# Designing a nanobody against an archaeal DUF192 protein

The target is a DUF192 domain-containing protein from Archaea, possibly a single domain of it: MALNNFTYTDERNKKRAIKVKRVSVFSTGLMFKRNSSPLLFDMGEYRTFSIHSLFCPRFKALWLDTEKKVVKIIDVKPWKLNLRGEGRYLLEIPLK

The starting nanobody, numbered sequentially rather than by an antibody scheme, is: QVQLVESGGGLVQAGGSLRLSCAASGSTFIFLPMGWYRQAPGKQRDFLAVISVGGIIHYADSVKGRFTISRDNAKNTAYLQMNSLKVEDTAVYYCAAILLQSEFDQYWGQGTQVTVSS

Predicted starting complex, target first:
């Protein structure tokens, strides 16, 4: 398990740093995870896409543009479908 | 490739019961969470129930207590037992195999019609 430093600009235009596990867009993500590290998905390009939270804990989802600036943020409860956003990156941060 | 085939739909009177089946077939064997959804004419596709390989289950509030999801892992088949059916349950019912989180990529069946008459 390899954690990487990831720097981004938050919704208040402040620089943030967080340790993440980089995962493939073909990942099950937070499904069936109890105490996961934050996950970082790289779509490879700026695009619209959807996620779900079936079998996931509560998490904060941050869509980031190509310059790693937050463009959408939602607090995701378990068992939700069709959570849509635009971005190049998706950062999922489990919540307690 | 995973192919899903729903069966068990039909015409039933209100208050009645139906049991739907969803068989996975094809060259690729899949041990995935399975879900049931429905779509009435002119409406969005609605989530009903989901079951993991290990038996973790979740129901939408609209069907909780009336519908029961189950699976037979040896047959790679999921079931939806629908009791106390109402006219508003009339819809095409779909099963799905749930693969990914970030790029929602599910395999869907072709659907089976359930019509509930009063």
């Amino acid at each position: 398990m390899a954690l990487n430093n990831f720097t981004y600009t938050d919704e208040r235009n402040k620089k943030r740093a967080i340790k993440v596990k980089r995962v493939s867009v073909f990942s099950t993500g937070l499904m069936f995870k109890r105490n996961s590290s934050p996950l970082l998905f790289d779509m490879g390009e700026y695009r619209t896409f959807s996620i779900h939270s079936l079998f996931c804990p509560r998490f904060k989802a941050l869509w980031l543009d190509t310059e790693k600036k937050v463009v959408k943020i939602i607090d995701v409860k378990p068992w939700k479908l069709n959570l849509r956003g635009e971005g190049r990156y998706l950062l999922e941060i489990p919540l307690k | 490739q995973v192919q899903l085939v729903e069966s068990g739909g039909g015409l039933v009177q209100a208050g009645g019961s139906l049991r739907l089946s969803c068989a996975a077939s094809g060259s690729t064997f899949i041990f995935l969470p399975m879900g049931w959804y429905r779509q009435a004419p002119g409406k969005q596709r609605d989530f009903l129930a989901v079951i993991s390989v290990g038996g973790i289950i979740h129901y939408a509030d609209s069907v909780k207590g009336r519908f029961t999801i189950s699976r037979d892992n040896a047959k790679n088949t999921a079931y939806l037992q629908m009791n106390s059916l109402k006219v508003e349950d009339t819809a095409v019912y779909y099963c799905a195999a749930i693969l990914l989180q970030s790029e929602f990529d599910q395999y869907w069946g072709q659907g089976t019609q359930v019509t509930v008459s009063s």

All structures and outcomes here are computed predictions, and nothing has been measured in a lab.

## Candidate 1: P33K + L100W + E103D

What happens when the binder takes a lysine in CDR1, and a tryptophan and an aspartate in CDR3?

Result: It ranks far below the starting design, which remains the working design. Binder P33 lay against target F32 and F55, L100 met target F26, and E103 only grazed target F49 and S50. The candidate cannot be placed reliably. A charge beside aromatic rings or extra bulk in CDR3 could be responsible, but the changes cannot be separated.

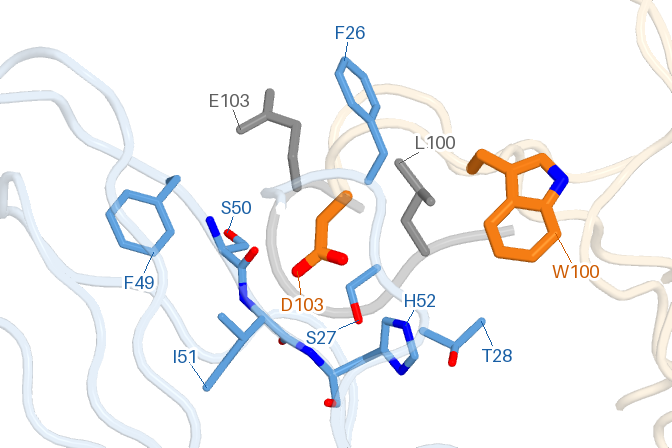
Binder changes L100W and E103D with target F26, S50 and H52, showing old side chains in gray, new ones in orange and target residues in blue. Dashes in these pictures mark polar contacts in a single prediction; the text goes by what most predictions agree on, which may be fewer bonds.

## Candidate 2: I51K + I56E + L99V

How does the binder respond to opposite charges in CDR2 and a shorter side chain in CDR3?

Result: Predicted binding is much weaker, and the working design stands. Binder I56 covered target F32 and F55, while I51 and L99 merely brushed target F55 and T28, respectively. No dependable complex emerges. Charged groups may be a poor match for that greasy patch.

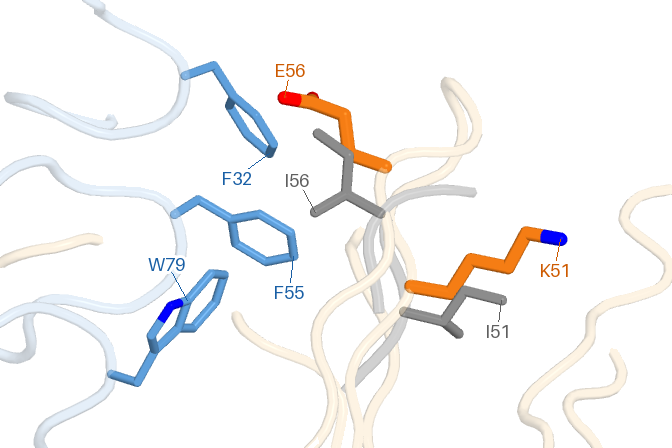
Binder changes I51K and I56E with target F32, F55 and W79.

## Candidate 3: L99N + L100P

What follows from replacing the adjacent CDR3 leucines with asparagine and proline?

Result: The candidate scores far below the working design and is dropped. Binder L99 hardly reached the target, but L100 made a backbone hydrogen bond to target H52. Proline lacks an amide hydrogen and restricts the backbone, so it may disturb this loop, though the new pose is too uncertain to tell.

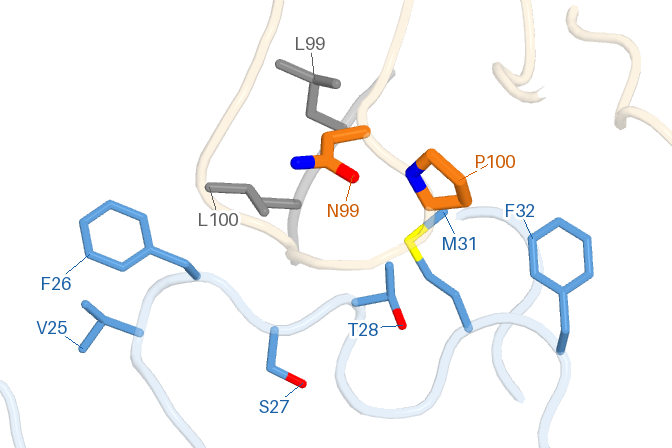
Binder changes L99N and L100P, overlaid on the earlier design's pose, with target F26, S27 and T28.

## Candidate 4: L100S + Q101R + E103D

How does CDR3 fare with serine, arginine and aspartate at these positions?

Result: It ranks lower and is not kept. Binder S100 preserves the leucine's contacts, and D103 gains a backbone hydrogen bond with target S50. Binder R101 turns the glutamine's hydrogen bond with target E92 into a salt bridge, but loses the bond to the backbone of target L30. These mostly favorable-looking contacts do not explain the decline.

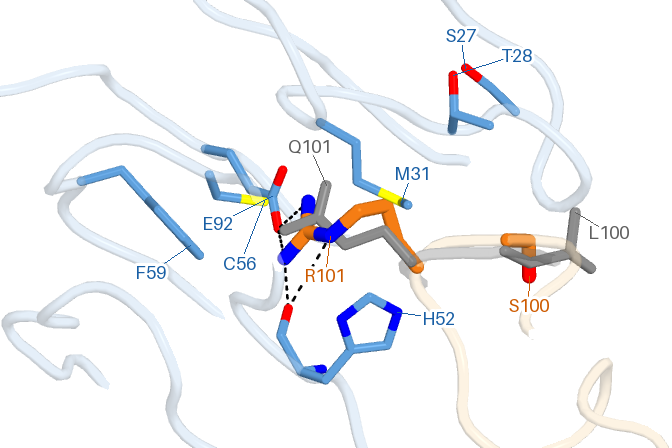
Binder changes L100S and Q101R with target S27, H52 and E92.

## Candidate 5: S102V + F104Y

What if CDR3 loses a hydroxyl at position 102 and gains one at 104?

Result: The modelled interface improves, and this becomes the working design. Binder S102 hydrogen-bonded to the backbone of target V25, whereas V102 rests against target F41 and F49, both on strands. Binder residue 104 shifts from target H52 to V25 and F26. Burying valine against aromatic rings is a plausible benefit, although neither change is tested alone.

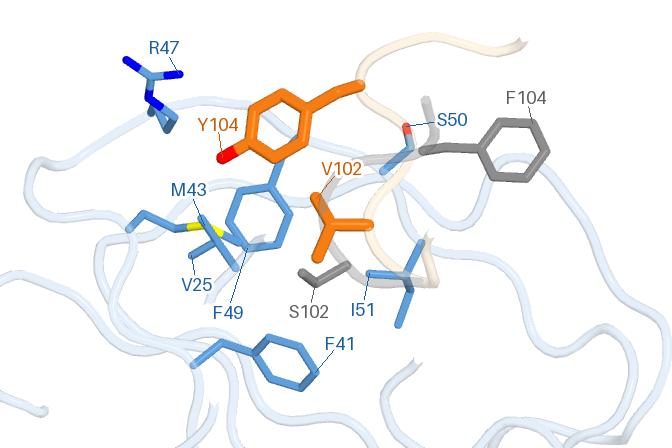
Binder changes S102V and F104Y with target V25, F41 and F49.

## Candidate 6: S52D + L99S

What is the effect of an aspartate in CDR2 together with a serine in CDR3?

Result: The candidate is predicted to bind worse and is set aside. Binder S52 touched target F32 and F55, but D52 reaches only F55, and binder I56 loses its contact with that ring. Binder residue 99 stays peripheral. The likelier cost is a carboxylate, which prefers water, sitting beside the phenylalanines.

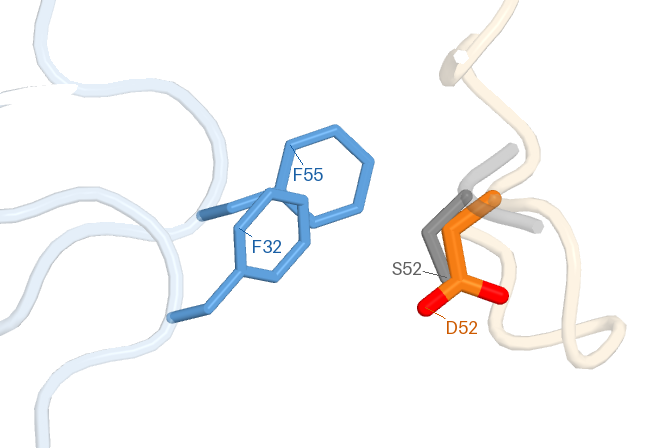
Binder change S52D with target F32 and F55.

## Candidate 7: I56S

What does a small polar residue do in place of this CDR2 isoleucine?

Result: Predicted binding is weaker, so the working design keeps I56. The isoleucine lay across target F32 and F55, while serine only skims F55, and binder S52 also loses target F32. In this background, the larger side chain appears to help cover the aromatic patch.

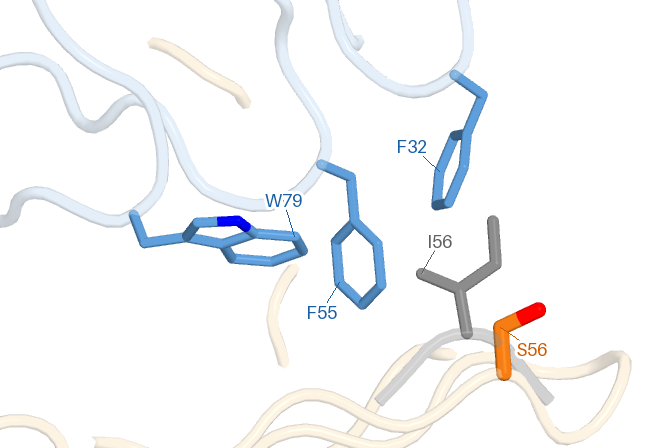
Binder change I56S with target F32, F55 and W79.

## Candidate 8: I57T

How does a threonine at the next CDR2 position compare?

Result: It ranks about level with the working design and is not adopted. Neither isoleucine nor threonine at binder position 57 touches the target consistently, which probably explains the tolerance. Some contacts elsewhere rearrange without net effect.

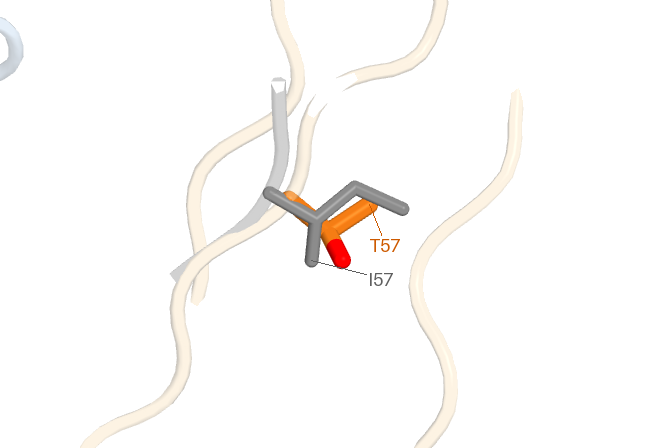
Binder change I57T, with no target residue near enough to draw.

## Candidate 9: V50H + S52N + Q101L

What happens with larger polar residues in CDR2 and a leucine in CDR3?

Result: The modelled interface deteriorates sharply, and the candidate is discarded. Binder V50 sat against target F55 and W79, and S52 against target F32 and F55. Binder Q101 hydrogen-bonded to target E92 and the backbone of L30 and H52, which a leucine side chain cannot do. With no trustworthy pose, crowding in CDR2 and lost polar bonds both remain possible causes.

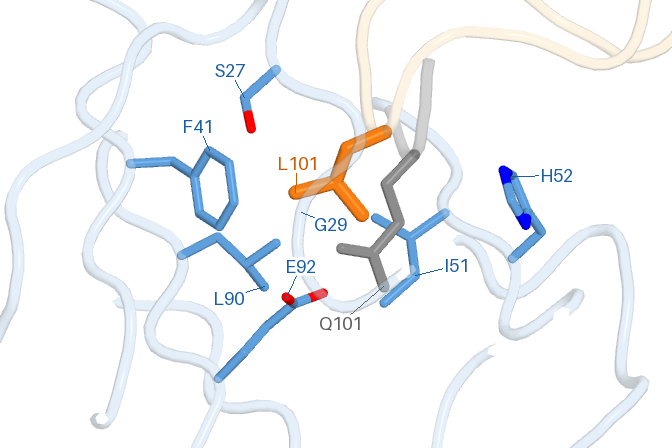
Binder change Q101L with target G29, H52 and E92.

## Candidate 10: E103D

What does shortening this acidic CDR3 residue do on its own?

Result: Predicted binding is essentially unchanged, and the working design retains E103. Both residues pair their backbone with target S50. Aspartate gains a salt bridge with target R47 and contact with M43 and F49, but gives up target I51, H52 and N82. The gains and losses seem to cancel.

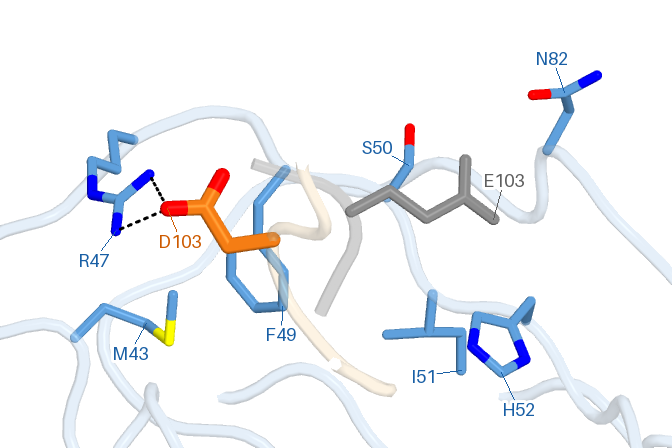
Binder change E103D with target R47, F49 and S50.

## Candidate 11: L100G

What comes of removing the side chain at this CDR3 position?

Result: The candidate scores above the working design and replaces it. Binder G100 loses the leucine's contact with target F26 but keeps the backbone hydrogen bond to target H52, and binder Q101 regains contact with target C56. The backbone seems to be what matters here, and glycine's freedom may help the loop settle.

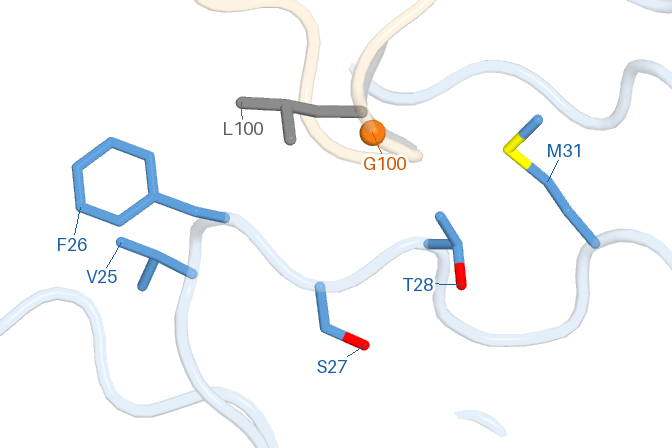
Binder change L100G with target F26, S27 and T28.

## Candidate 12: Q101R

How does arginine compare with glutamine beside the new CDR3 glycine?

Result: It is predicted to bind far worse, so Q101 stays. Binder R101 forms a salt bridge with target E92 and reaches target T28 and M31. However, it loses the hydrogen bonds to the backbone of target S27 and L30 and no longer nestles against target G29 and H52. In this setting, the charge pair apparently fails to repay those losses.

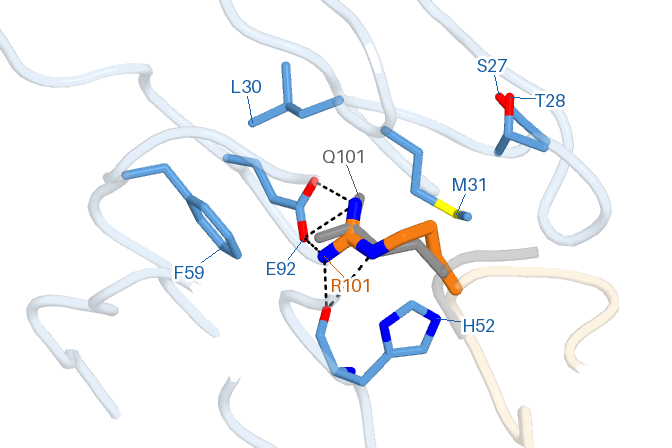
Binder change Q101R with target S27, L30, H52 and E92.

## Candidate 13: P33I + I56S + Q101R

What happens when a CDR1 isoleucine joins the serine at 56 and the arginine at 101?

Result: The candidate ranks higher, and all three changes enter the working design. Binder P33 lay on target F32 and F55, while I33 lightly touches target M31, H52, L54 and F55. Binder S56 keeps only F55. Binder R101 again bridges to target E92 but now also rests against H52, and binder I98 gains target H52 and L81.

I56S and Q101R each ranked lower alone, so context matters. Replacing the rigid proline may let the loops accommodate them, but P33I is never tested by itself.

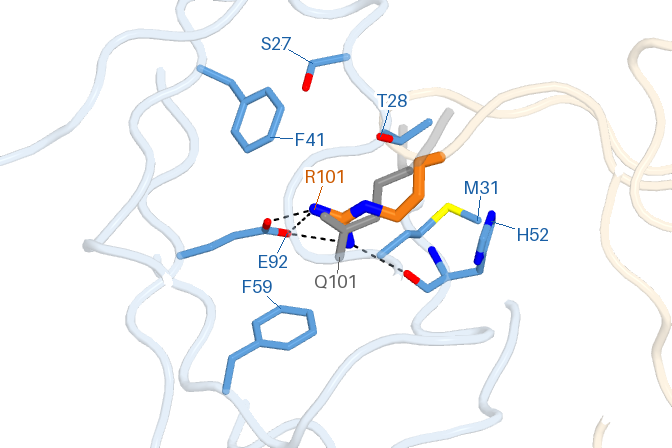
Binder change Q101R with target T28, M31, H52 and E92.

## Candidate 14: I33V + H58V

How does the binder fare with valines at these CDR1 and CDR2 positions?

Result: Predicted binding is weaker, and neither change is kept. Binder V33 sits against target L54 and F55, which I33 touched lightly. Binder V58 contacts target F55 and W79 but cannot reproduce the histidine's hydrogen bond to W79. That missing bond may be the cost, as may the lost contact between binder I98 and target L81.

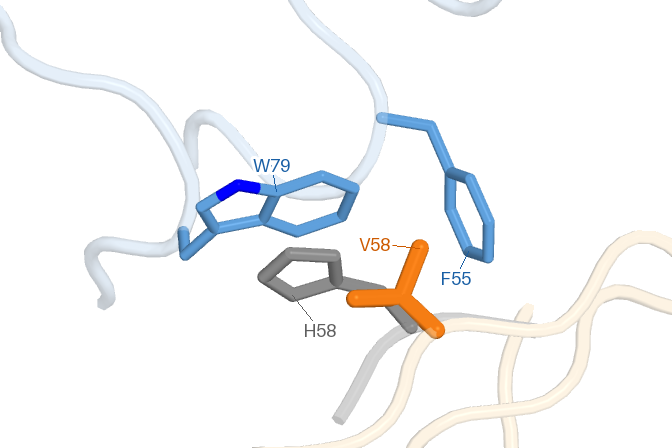
Binder change H58V with target F55 and W79.

## Candidate 15: R101K

What changes when lysine supplies the positive charge in CDR3?

Result: The candidate scores below the working design, which keeps R101. Lysine retains the salt bridge with target E92 but loses the backbone-to-backbone bond with target H52, and binder I98 slips off target H52 and L81. Charge alone seems insufficient, and arginine's longer, flat-ended side chain may position the loop better.

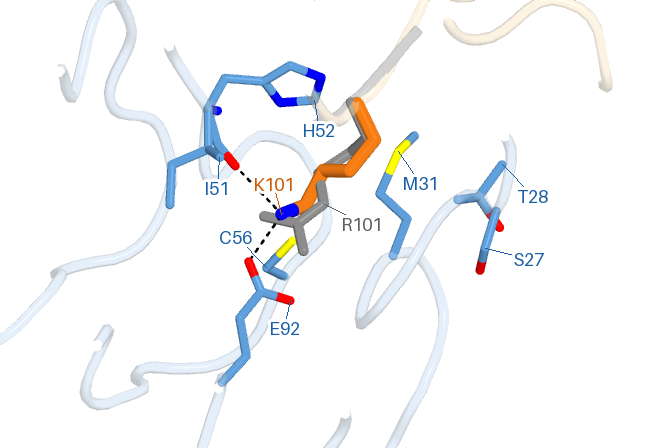
Binder change R101K with target M31, H52 and E92.

## Candidate 16: S52A + E103D

What is the effect of trimming a CDR2 serine and the CDR3 glutamate together?

Result: It is predicted to bind better and becomes the working design. Binder A52 keeps the serine's contacts with target F32 and F55. Binder D103, like E103 in this background, bridges to target R47 and pairs with the S50 backbone. Binder L32 and I33 also settle against target M31. Removing a hydroxyl beside aromatic rings may help, and E103D was neutral earlier, but the background has changed, so the credit remains uncertain.

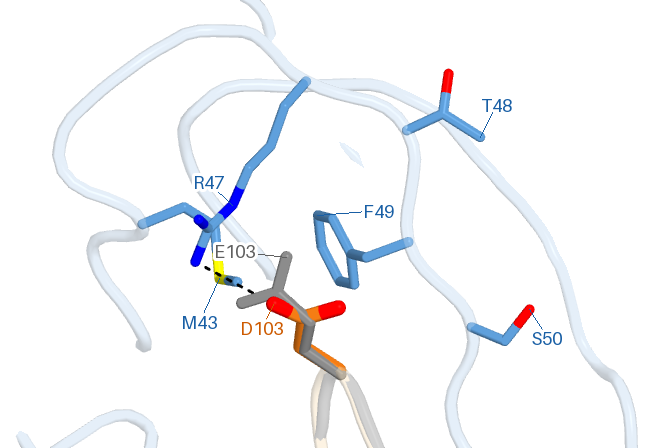
Binder change E103D with target M43, R47, F49 and S50.

## Candidate 17: D103P

What does proline do in place of the CDR3 aspartate?

Result: The modelled interface deteriorates, and D103 stays. Proline still meets target M43 and F49 but loses the R47 salt bridge and the S50 backbone bond, which passes to binder Y104. Binder V102 also loses target M43 and F49. An acidic residue with a free backbone amide appears to hold this segment in place along the target strand.

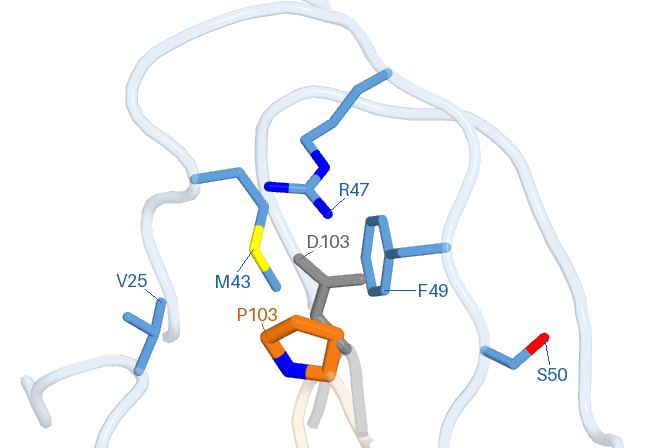
Binder change D103P with target M43, R47, F49 and S50.

## Candidate 18: I98T + Y104F

What if CDR3 gains a hydroxyl at position 98 and loses one at 104?

Result: The candidate ranks far lower and is dropped. Binder T98 still touches target H52. Binder Y104, which by now lies along target S50, I51 and H52 and hydrogen-bonds to N82, gives way to a phenylalanine that only grazes S50. Binder H58 also loses its bond to target W79. The tyrosine hydroxyl probably anchors the ring, though I98T may share the cost.

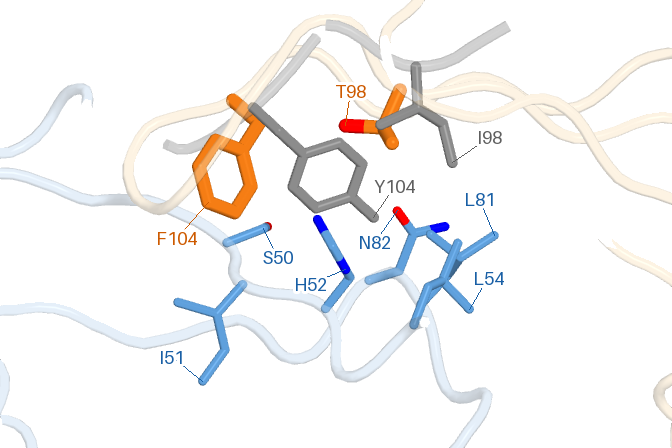
Binder changes I98T and Y104F with target S50, H52 and N82.

## The final design

Candidate 16 is the best overall and ranks far above the start, with a confidently predicted interface. It carries P33I + S52A + I56S + L100G + Q101R + S102V + E103D + Y104 in place of F104.

Its sequence is: QVQLVESGGGLVQAGGSLRLSCAASGSTFIFLIMGWYRQAPGKQRDFLAVIAVGGSIHYADSVKGRFTISRDNAKNTAYLQMNSLKVEDTAVYYCAAILGRVDYDQYWGQGTQVTVSS

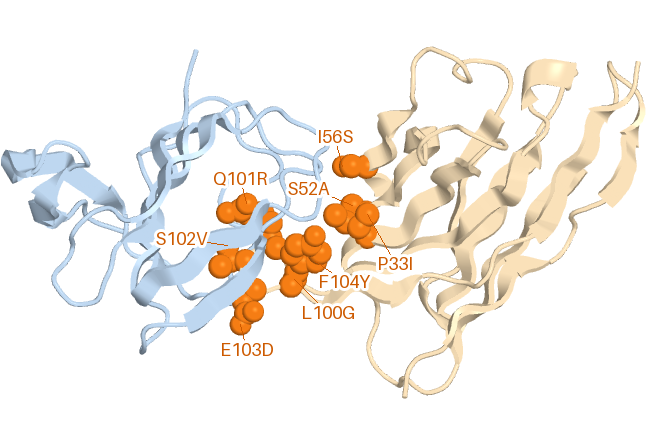
The whole final complex, with the target in pale blue, the binder in pale orange and side chains that differ from the start as orange spheres.

## What this target wants from a binder

The predictions favor a CDR3 that carries much of the interface. Binder G100 offers a flexible backbone to target H52, and R101 pairs with target E92. Binder V102 fills a hydrophobic site formed by target F41, M43, F49, I51 and L90. An acid at binder 103, either aspartate or glutamate, can pair with target R47, while tyrosine at 104 hydrogen-bonds to target N82.

Around target F32, F55 and W79, the models favor compact, uncharged binder residues: I33, V50 and A52, with H58 supplying a hydrogen bond to W79. Binder S56 and R101 are favored only as a set with I33, since each alone weakens predicted binding.

The predictions disfavor proline at binder 103 and lysine in place of R101. Less certainly, because the changes come in groups, they disfavor charges facing the aromatic patch, proline or tryptophan at binder 100, leucine at 101 and removal of the hydroxyl at 104.